Redesigning a minibinder for a bacterial YbaK-family protein

The surface this binder covers, on a bacterial YbaK/aminoacyl-tRNA synthetase-associated domain-containing protein, is a patchwork of loops, short strands and helices. Aromatic side chains and exposed backbone lie among charged residues.

Target sequence: MPISKKITDYLNKNKYKYEIIEHRTTYTAWDTAQTEKVKPQEVAKALVMKADNDYLVALVPSNKNLDKKGLLKVINVWKKKSGGKACKKIDFAKEAWMKKNLPGKVGATPPFAGLINLGVYIDNALKKNKKIYLGSGEYTESVRVSVSQYLKIEKPVMGNFSVKKN

Starting binder, 75 residues: PPPPPPPPPPDARRKMRRAARELERAARRYKRKGGPTEEELERIEEKMVVILQELEPEYSFEIVRLLRKLRRMAR

Backbone model:
């Protein structure tokens, strides 16, 4: 099944109001924001992370950098609440793992928990927006959804794990 | 005028330079062949996107520029 069908089936099943936005090939979330002519803080960078032996997706604004220490703290707050063991380190997931285990092209992971079967973490800066632009599995399209609907349906773990560029 | 941005960390700079050199060599190679196939280009793109996810946005512009150059060459 093509990734475009998988994502639209998922969005329809979960009753999202969404828009698929086609654009020329882009290689980063910031590049996508520029290409679509939208505010960079509305475009989410979906980072696939390895936390000890577990995998997750962290969403940060395209115009901010990941704070790995902040993310580790958020993961461990969540693990304490859920009865899990503390995570000792996090790294970016390797390309081979992402190719084998995730739908869509590497780097374009659609961050929908039920679609990809991974936990999702969202940086609180993204919650300040009314809408967000997310990866679709293709370098030539984005998915726009409302922030409130995304939070209600996906129930991501929330926290502060991005840093401003000065 | 605003101050120039700080230089990237040494590890990020090394990764950026290595990726850029690889893309420049690929561009020269594919120019001689009349451009990459779509399949060849997609493999290059996925490899580079992994690197780009680890780089901060301010350090990614050259890699993105070189990827766009290769895409314009594709048949």
């Amino acid at each position: 099944m093509p990734i475009s069908k998988k994502i639209t089936d998922y969005l329809n099943k979960n009753k999202y109001k969404y828009e698929i936005i086609e654009h020329r090939t882009t290689y980063t979330a910031w590049d996508t924001a520029q290409t679509e002519k939208v505010k960079p803080q509305e475009v989410a960078k979906a980072l696939v992370m390895k936390a000890d032996n577990d995998y997750l997706v962290a969403l940060v604004p395209s115009n901010k950098n990941l704070d790995k220490k902040g993310l580790l703290k958020v993961i461990n707050v969540w693990k304490k609440k859920s009865g899990g063991k503390a995570c000792k380190k996090i790294d970016f997931a390797k390309e081979a793992w992402m190719k084998k285990n995730l739908p869509g092209k590497v780097g374009a992971t659609p961050p929908f928990a039920g679609l990809i079967n991974l936990g999702v973490y969202i940086d609180n800066a993204l919650k300040k927006n009314k809408k967000i632009y997310l990866g679709s599995g293709e370098y030539t399209e984005s998915v726009r959804v409302s922030v409130s609907q995304y939070l209600k349906i996906e129930k991501p773990v929330m926290g502060n794990f991005s840093v401003k560029k000065n | 005028p605003p101050p120039p941005p700080p230089p990237p960390p040494p590890d990020a700079r090394r990764k950026m330079r290595r990726a850029a050199r690889e893309l420049e060599r690929a561009a020269r190679r594919y120019k001689r062949k009349g451009g990459p196939t779509e399949e060849e280009l997609e493999r290059i793109e996925e490899k580079m996107v992994v690197i780009l996810q680890e780089l901060e946005p301010e350090y990614s512009f050259e890699i993105v520029r070189l990827l766009r150059k290769l895409r314009r060459m594709a048949r």

The binder's second helix runs across target Tyr27, Ala46, Leu47, Phe92, Glu95 and the loop from Lys105 to Gly107. The binder loop that follows reaches target Asn65 and Lys165, and the third helix returns past target Tyr27, Thr25 and Asp31. All structures and outcomes here are in silico predictions from a model's assessment of the interface, not measurements. Each trial makes one or more replacements in the binder and is compared with the current lead, initially the starting design.

The first trial, F61E+R71D, scores below the starting design. Both sites are in the third helix. Asp71 keeps the contact Arg71 has with target Thr25 and adds a hydrogen bond, while Glu61 gives up a faint touch on target Trp30. Elsewhere, binder Glu42 loses its salt bridge to target Lys105, and binder Gln53 its hydrogen bond to the backbone of target Ala46. These losses may outweigh the new bond.

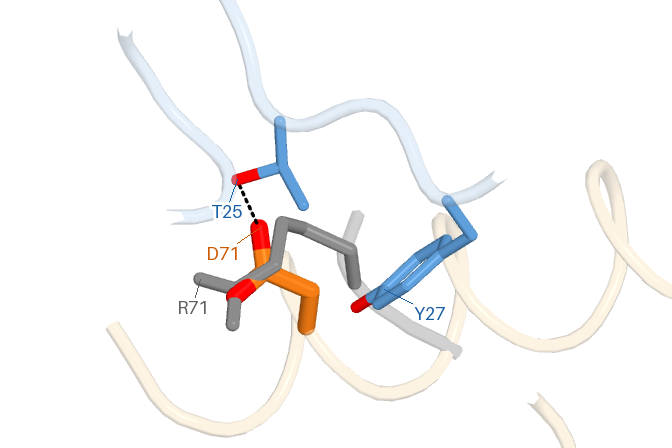
R71D near target Thr25 and Tyr27, with the old side chain gray, the new one orange and target residues blue. Each close-up shows one of several predicted models, with close polar atoms joined by dashes; the text counts only contacts that most of the models share.

L41M scores level with the current lead, which stays. Leu41, in the second helix, has no stable target contact, and methionine only grazes target Tyr27. Exchanging one hydrophobic side chain for another at this margin seems to matter little.

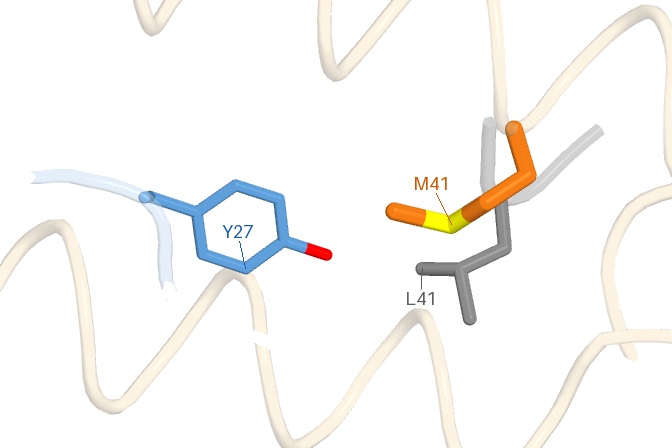
L41M beside target Tyr27.

E56H+E58W+R68D is predicted to bind far more weakly, and the model cannot place it reliably. In the current lead, binder Glu56 hydrogen bonds to target Asn65, Glu58 lies against target Lys165, and Arg68 pairs with target Asp31. Aspartate at 68 could turn that attraction into repulsion, though the two loop replacements may also contribute.

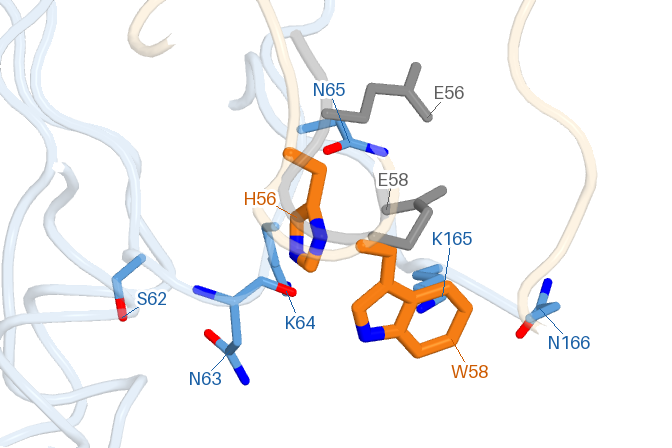
E58W and E56H laid onto the earlier design's pose, near target Asn65, Lys165 and Asn166.

E45S+F61M scores below the current lead. Binder Glu45 both rests on target Tyr27 and hydrogen bonds to it. Serine keeps the contact but loses the bond, perhaps for lack of reach, and Met61 finds no lasting partner. The binder's links to target Lys105 and Ala46 also lapse, so the cost cannot be assigned to one site.

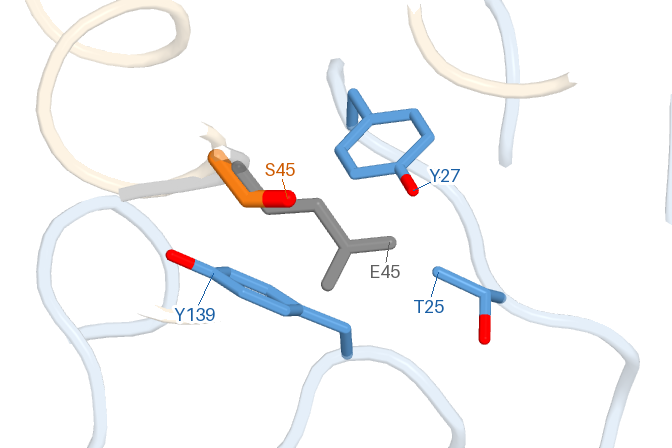
E45S with target Thr25, Tyr27 and Tyr139.

V50A is predicted to bind more tightly and becomes the current lead. Alanine touches target Glu95 just as valine does, but binder Lys47, a helical turn away, now also meets Glu95 and forms a backbone hydrogen bond with it. The smaller side chain plausibly lets the second helix settle closer.

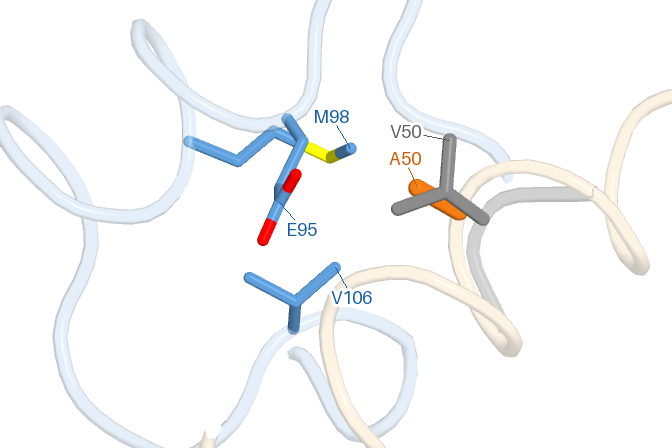
V50A facing target Glu95, Met98 and Val106.

With E42Q+K47H+A50V, the score is essentially unchanged, and the current lead is kept. Binder Gln42 stays against target Lys105 but cannot form a salt bridge. His47 hydrogen bonds to target Glu95, and the restored Val50 touches it too. Valine is therefore tolerable in this company, possibly because gains and losses cancel.

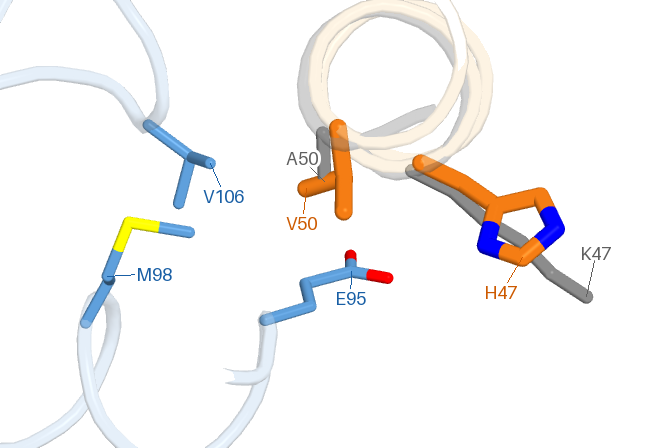
A50V and K47H near target Glu95, Met98 and Val106.

L52K scores below the current lead. Leu52, in the second helix, sits against target Thr28, whereas lysine turns to target Tyr27 and hydrogen bonds to its backbone. Binder Lys47 also loses hold of target Glu95. The new polar contact apparently does not repay the loss of leucine's compact hydrophobic fit.

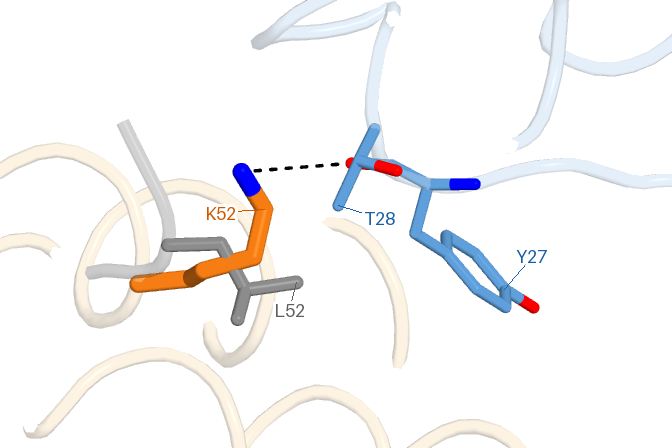
L52K beside target Tyr27 and Thr28.

For E54D, predicted binding is much weaker. Glu54, at the end of the second helix, lies on target Phe92. The shorter aspartate instead forms a salt bridge with target Lys45, and the binder shifts, parting its Val49 from target Gly107 and its Leu52 from target Thr28. A new ion pair seems a poor trade when it comes with a displaced helix.

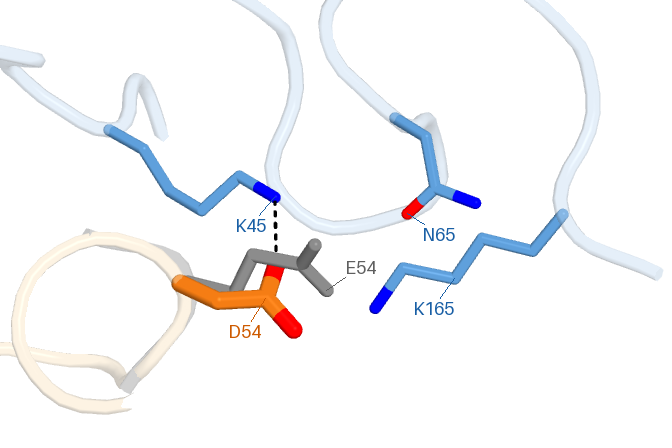
E54D near target Lys45, Asn65 and Lys165, with the old binder laid onto the new pose.

E54K+F61Y+V64P also scores below the current lead. Binder Lys54 keeps the contact with target Phe92, and Tyr61, like the phenylalanine before it, has no stable partner. Pro64 scarcely reaches target Tyr27, which Val64 covers. Proline within the third helix could distort it, but this trial does not separate that effect from the charge reversal at 54.

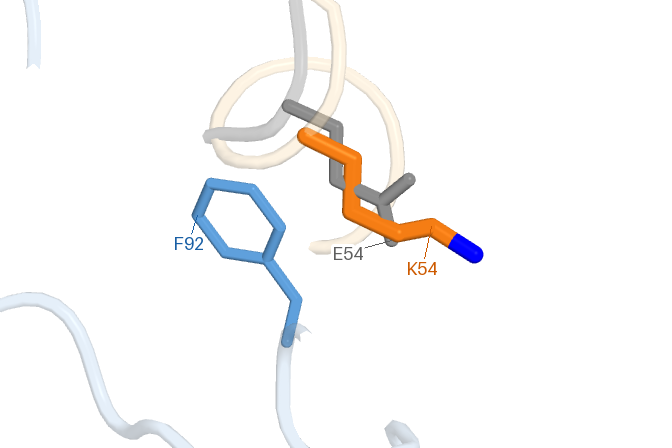
E54K next to target Phe92.

R43M+V49L+E54A falls far below the current lead. The replaced residues keep their partners: Met43 brushes target Glu95, Leu49 meets target Tyr27, Gly107 and Tyr139, and Ala54 touches target Phe92. However, binder Leu52 leaves target Thr28 and Gln53 loses its backbone bond. The larger leucine at 49 may prop the helix away, although the contacts alone do not explain so large a drop.

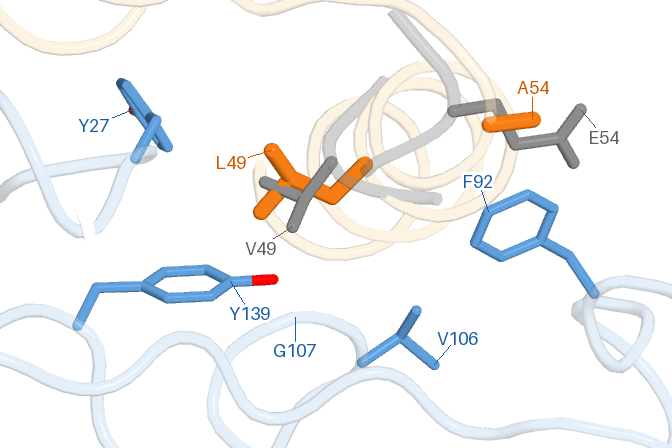
V49L and E54A among target Tyr27, Phe92, Gly107 and Tyr139.

E45Q+L52F+Q53N is predicted to bind much more weakly, with no dependable placement on the target. It alters three second-helix contacts at once: Glu45 with target Tyr27, Leu52 with target Thr28, and Gln53 with target Ala46 and Leu47. Lost charge, added bulk and shortened reach are all possible causes.

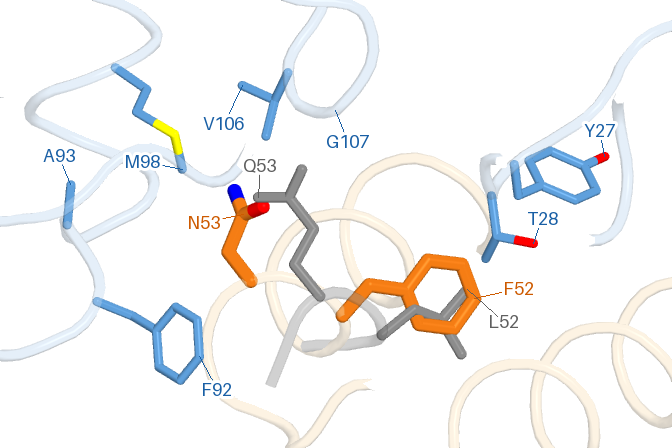
Q53N and L52F near target Tyr27, Thr28, Met98 and Gly107.

A50D+L67F likewise scores far lower and yields no trustworthy pose. Aspartate puts a negative charge where binder Ala50 touches target Glu95, and phenylalanine enlarges the residue through which the third helix leans on target Tyr27. Either repulsion or crowding could be responsible.

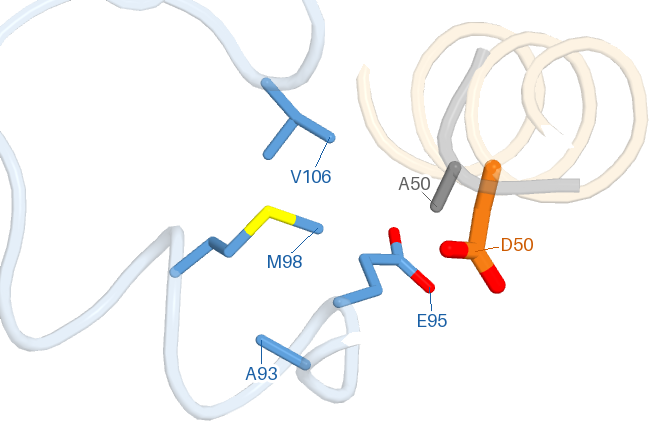
A50D with target Ala93, Glu95, Met98 and Val106.

L52F on its own scores far below the current lead. The ring makes only glancing contact with target Tyr27 and Thr28, and binder Lys47 no longer rests on target Glu95. This replacement could account for much of the drop with E45Q+L52F+Q53N. Together with the lysine result, it suggests that the site needs leucine's shape as well as its hydrophobicity.

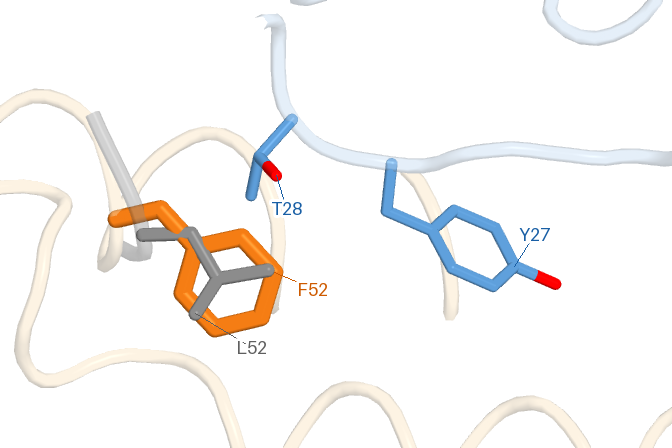
L52F beside target Tyr27 and Thr28.

K47R+E54Q+P57E scores above the current lead and takes its place. Binder Arg47 only skims target Glu95, and Gln54 preserves the contact with target Phe92. The biggest contact change is in the loop, where Pro57 touches only target Lys165. Glu57 keeps that contact, hydrogen bonds to target Thr28, lies against target Trp30 and makes a backbone hydrogen bond with target Asn65. This wider reach is a plausible source of the gain, though P57E is not tested alone.

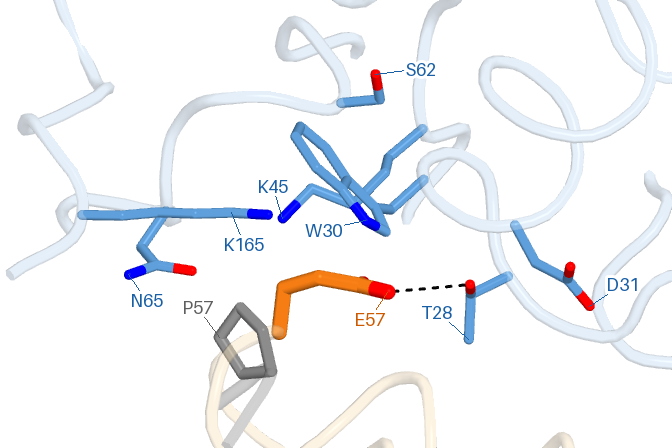
P57E among target Thr28, Trp30, Asn65 and Lys165.

P5T makes no appreciable difference to the score and is not carried forward. Pro5, in the binder's proline-rich tail, touches target Asn166. Threonine lets go, while binder Glu58 gains a hydrogen bond to the same residue. This tail contact appears dispensable.

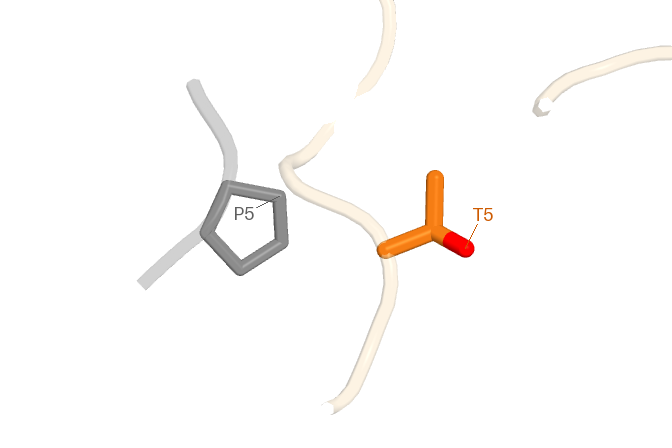
P5T, with the old binder laid onto the new pose and no target residue close enough to draw.

E45L is predicted to bind far more weakly. Leucine still lies on target Tyr27 but cannot hydrogen bond to it. The binder shifts, and its Gln53 abandons target Ala46 and Leu47 for the backbone of Tyr27 and Gly107. Since serine also loses the bond at position 45, glutamate's long polar side chain probably helps hold the helix in register.

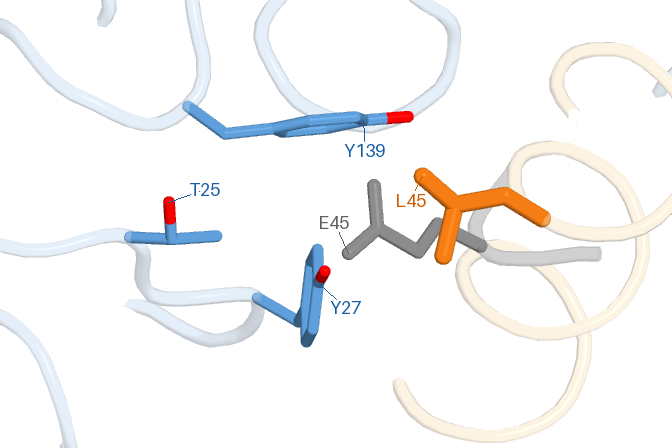
E45L with target Thr25, Tyr27 and Tyr139.

Predicted binding tightens with E56P+F61P, which becomes the current lead. Both prolines make less contact than the residues they replace: Pro56 hardly touches target Asn65, and Pro61 gives up target Trp30. Binder Glu58 gains contact with target Asn166, but the contacts offer little explanation overall. Prolines in the loop and near the start of the third helix may stiffen the turn that presents Glu57 and Glu58.

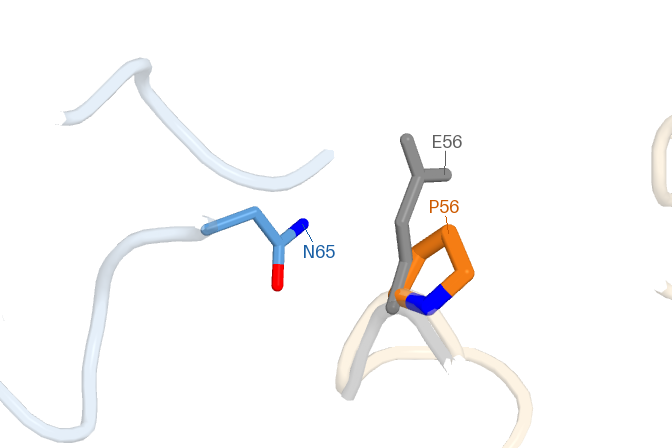
E56P beside target Asn65.

Q53N+E58Q+R68L scores below the current lead. The shorter Asn53 still touches target Leu47 but misses the backbone of target Ala46. Gln58 loses the hydrogen bonds Glu58 makes to target Asn65 and Asn166, and Leu68 trades the salt bridge with target Asp31 for contact with Tyr27. Each replacement removes a polar link, and their shares of the loss are unknown.

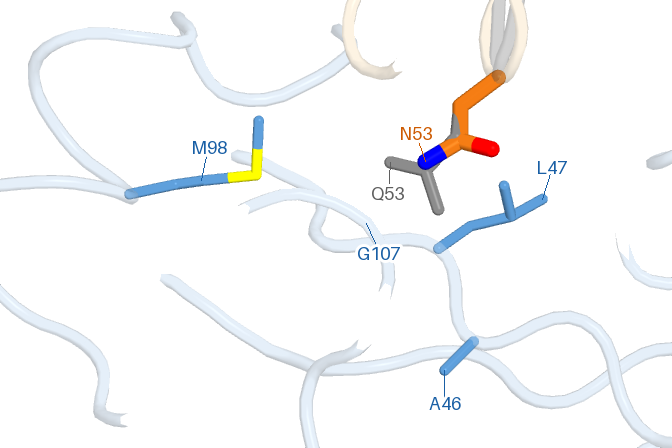
Q53N near target Ala46, Leu47, Met98 and Gly107.

The best design overall carries K47R+V50A+E54Q+E56P+P57E+F61P. It scores far above the starting design, and its interface is modelled with confidence.

Final binder: PPPPPPPPPPDARRKMRRAARELERAARRYKRKGGPTEEELERIEERMVAILQQLPEEYSPEIVRLLRKLRRMAR

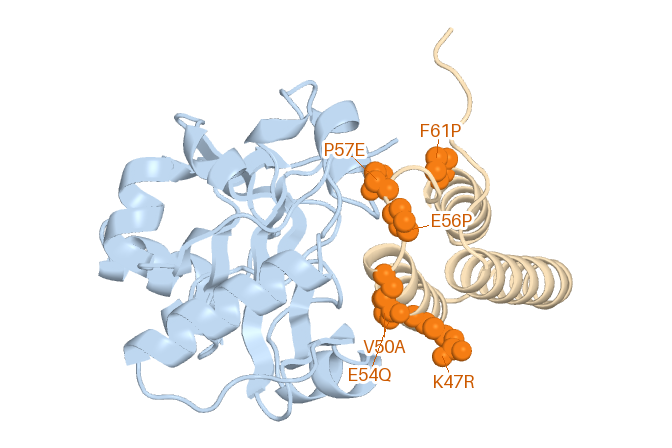
The final complex, with the target pale blue, the binder pale orange and side chains that differ from the start as orange spheres.

For this target, the predictions favor a closely seated second helix, with target Tyr27 surrounded by binder Glu45, Val49, Val64 and Leu67. Single replacements give the clearest guidance: a hydrogen-bonding glutamate at 45, leucine at 52 against target Thr28, and a small alanine at 50 facing target Glu95. At 54, glutamate or glutamine lies well on target Phe92.

With less certainty, they favor glutamine at 53 to reach the backbone of target Ala46, and glutamates at 57 and 58 toward target Asn65 and Lys165, flanked by prolines at 56 and 61. The best design also keeps binder Glu42, Glu46 and Arg68 paired with target Lys105, Lys99 and Asp31 respectively, and Arg47 against target Glu95.

The replacements to avoid are leucine at 45, lysine or phenylalanine at 52, and aspartate at 54. Acidic residues at 50 or 68, extra bulk at 49 or 67, and proline at 64 are suspect, though seen only in combinations. Above all, the predictions favor preserving the fit of the second helix over adding an isolated hydrogen bond or salt bridge.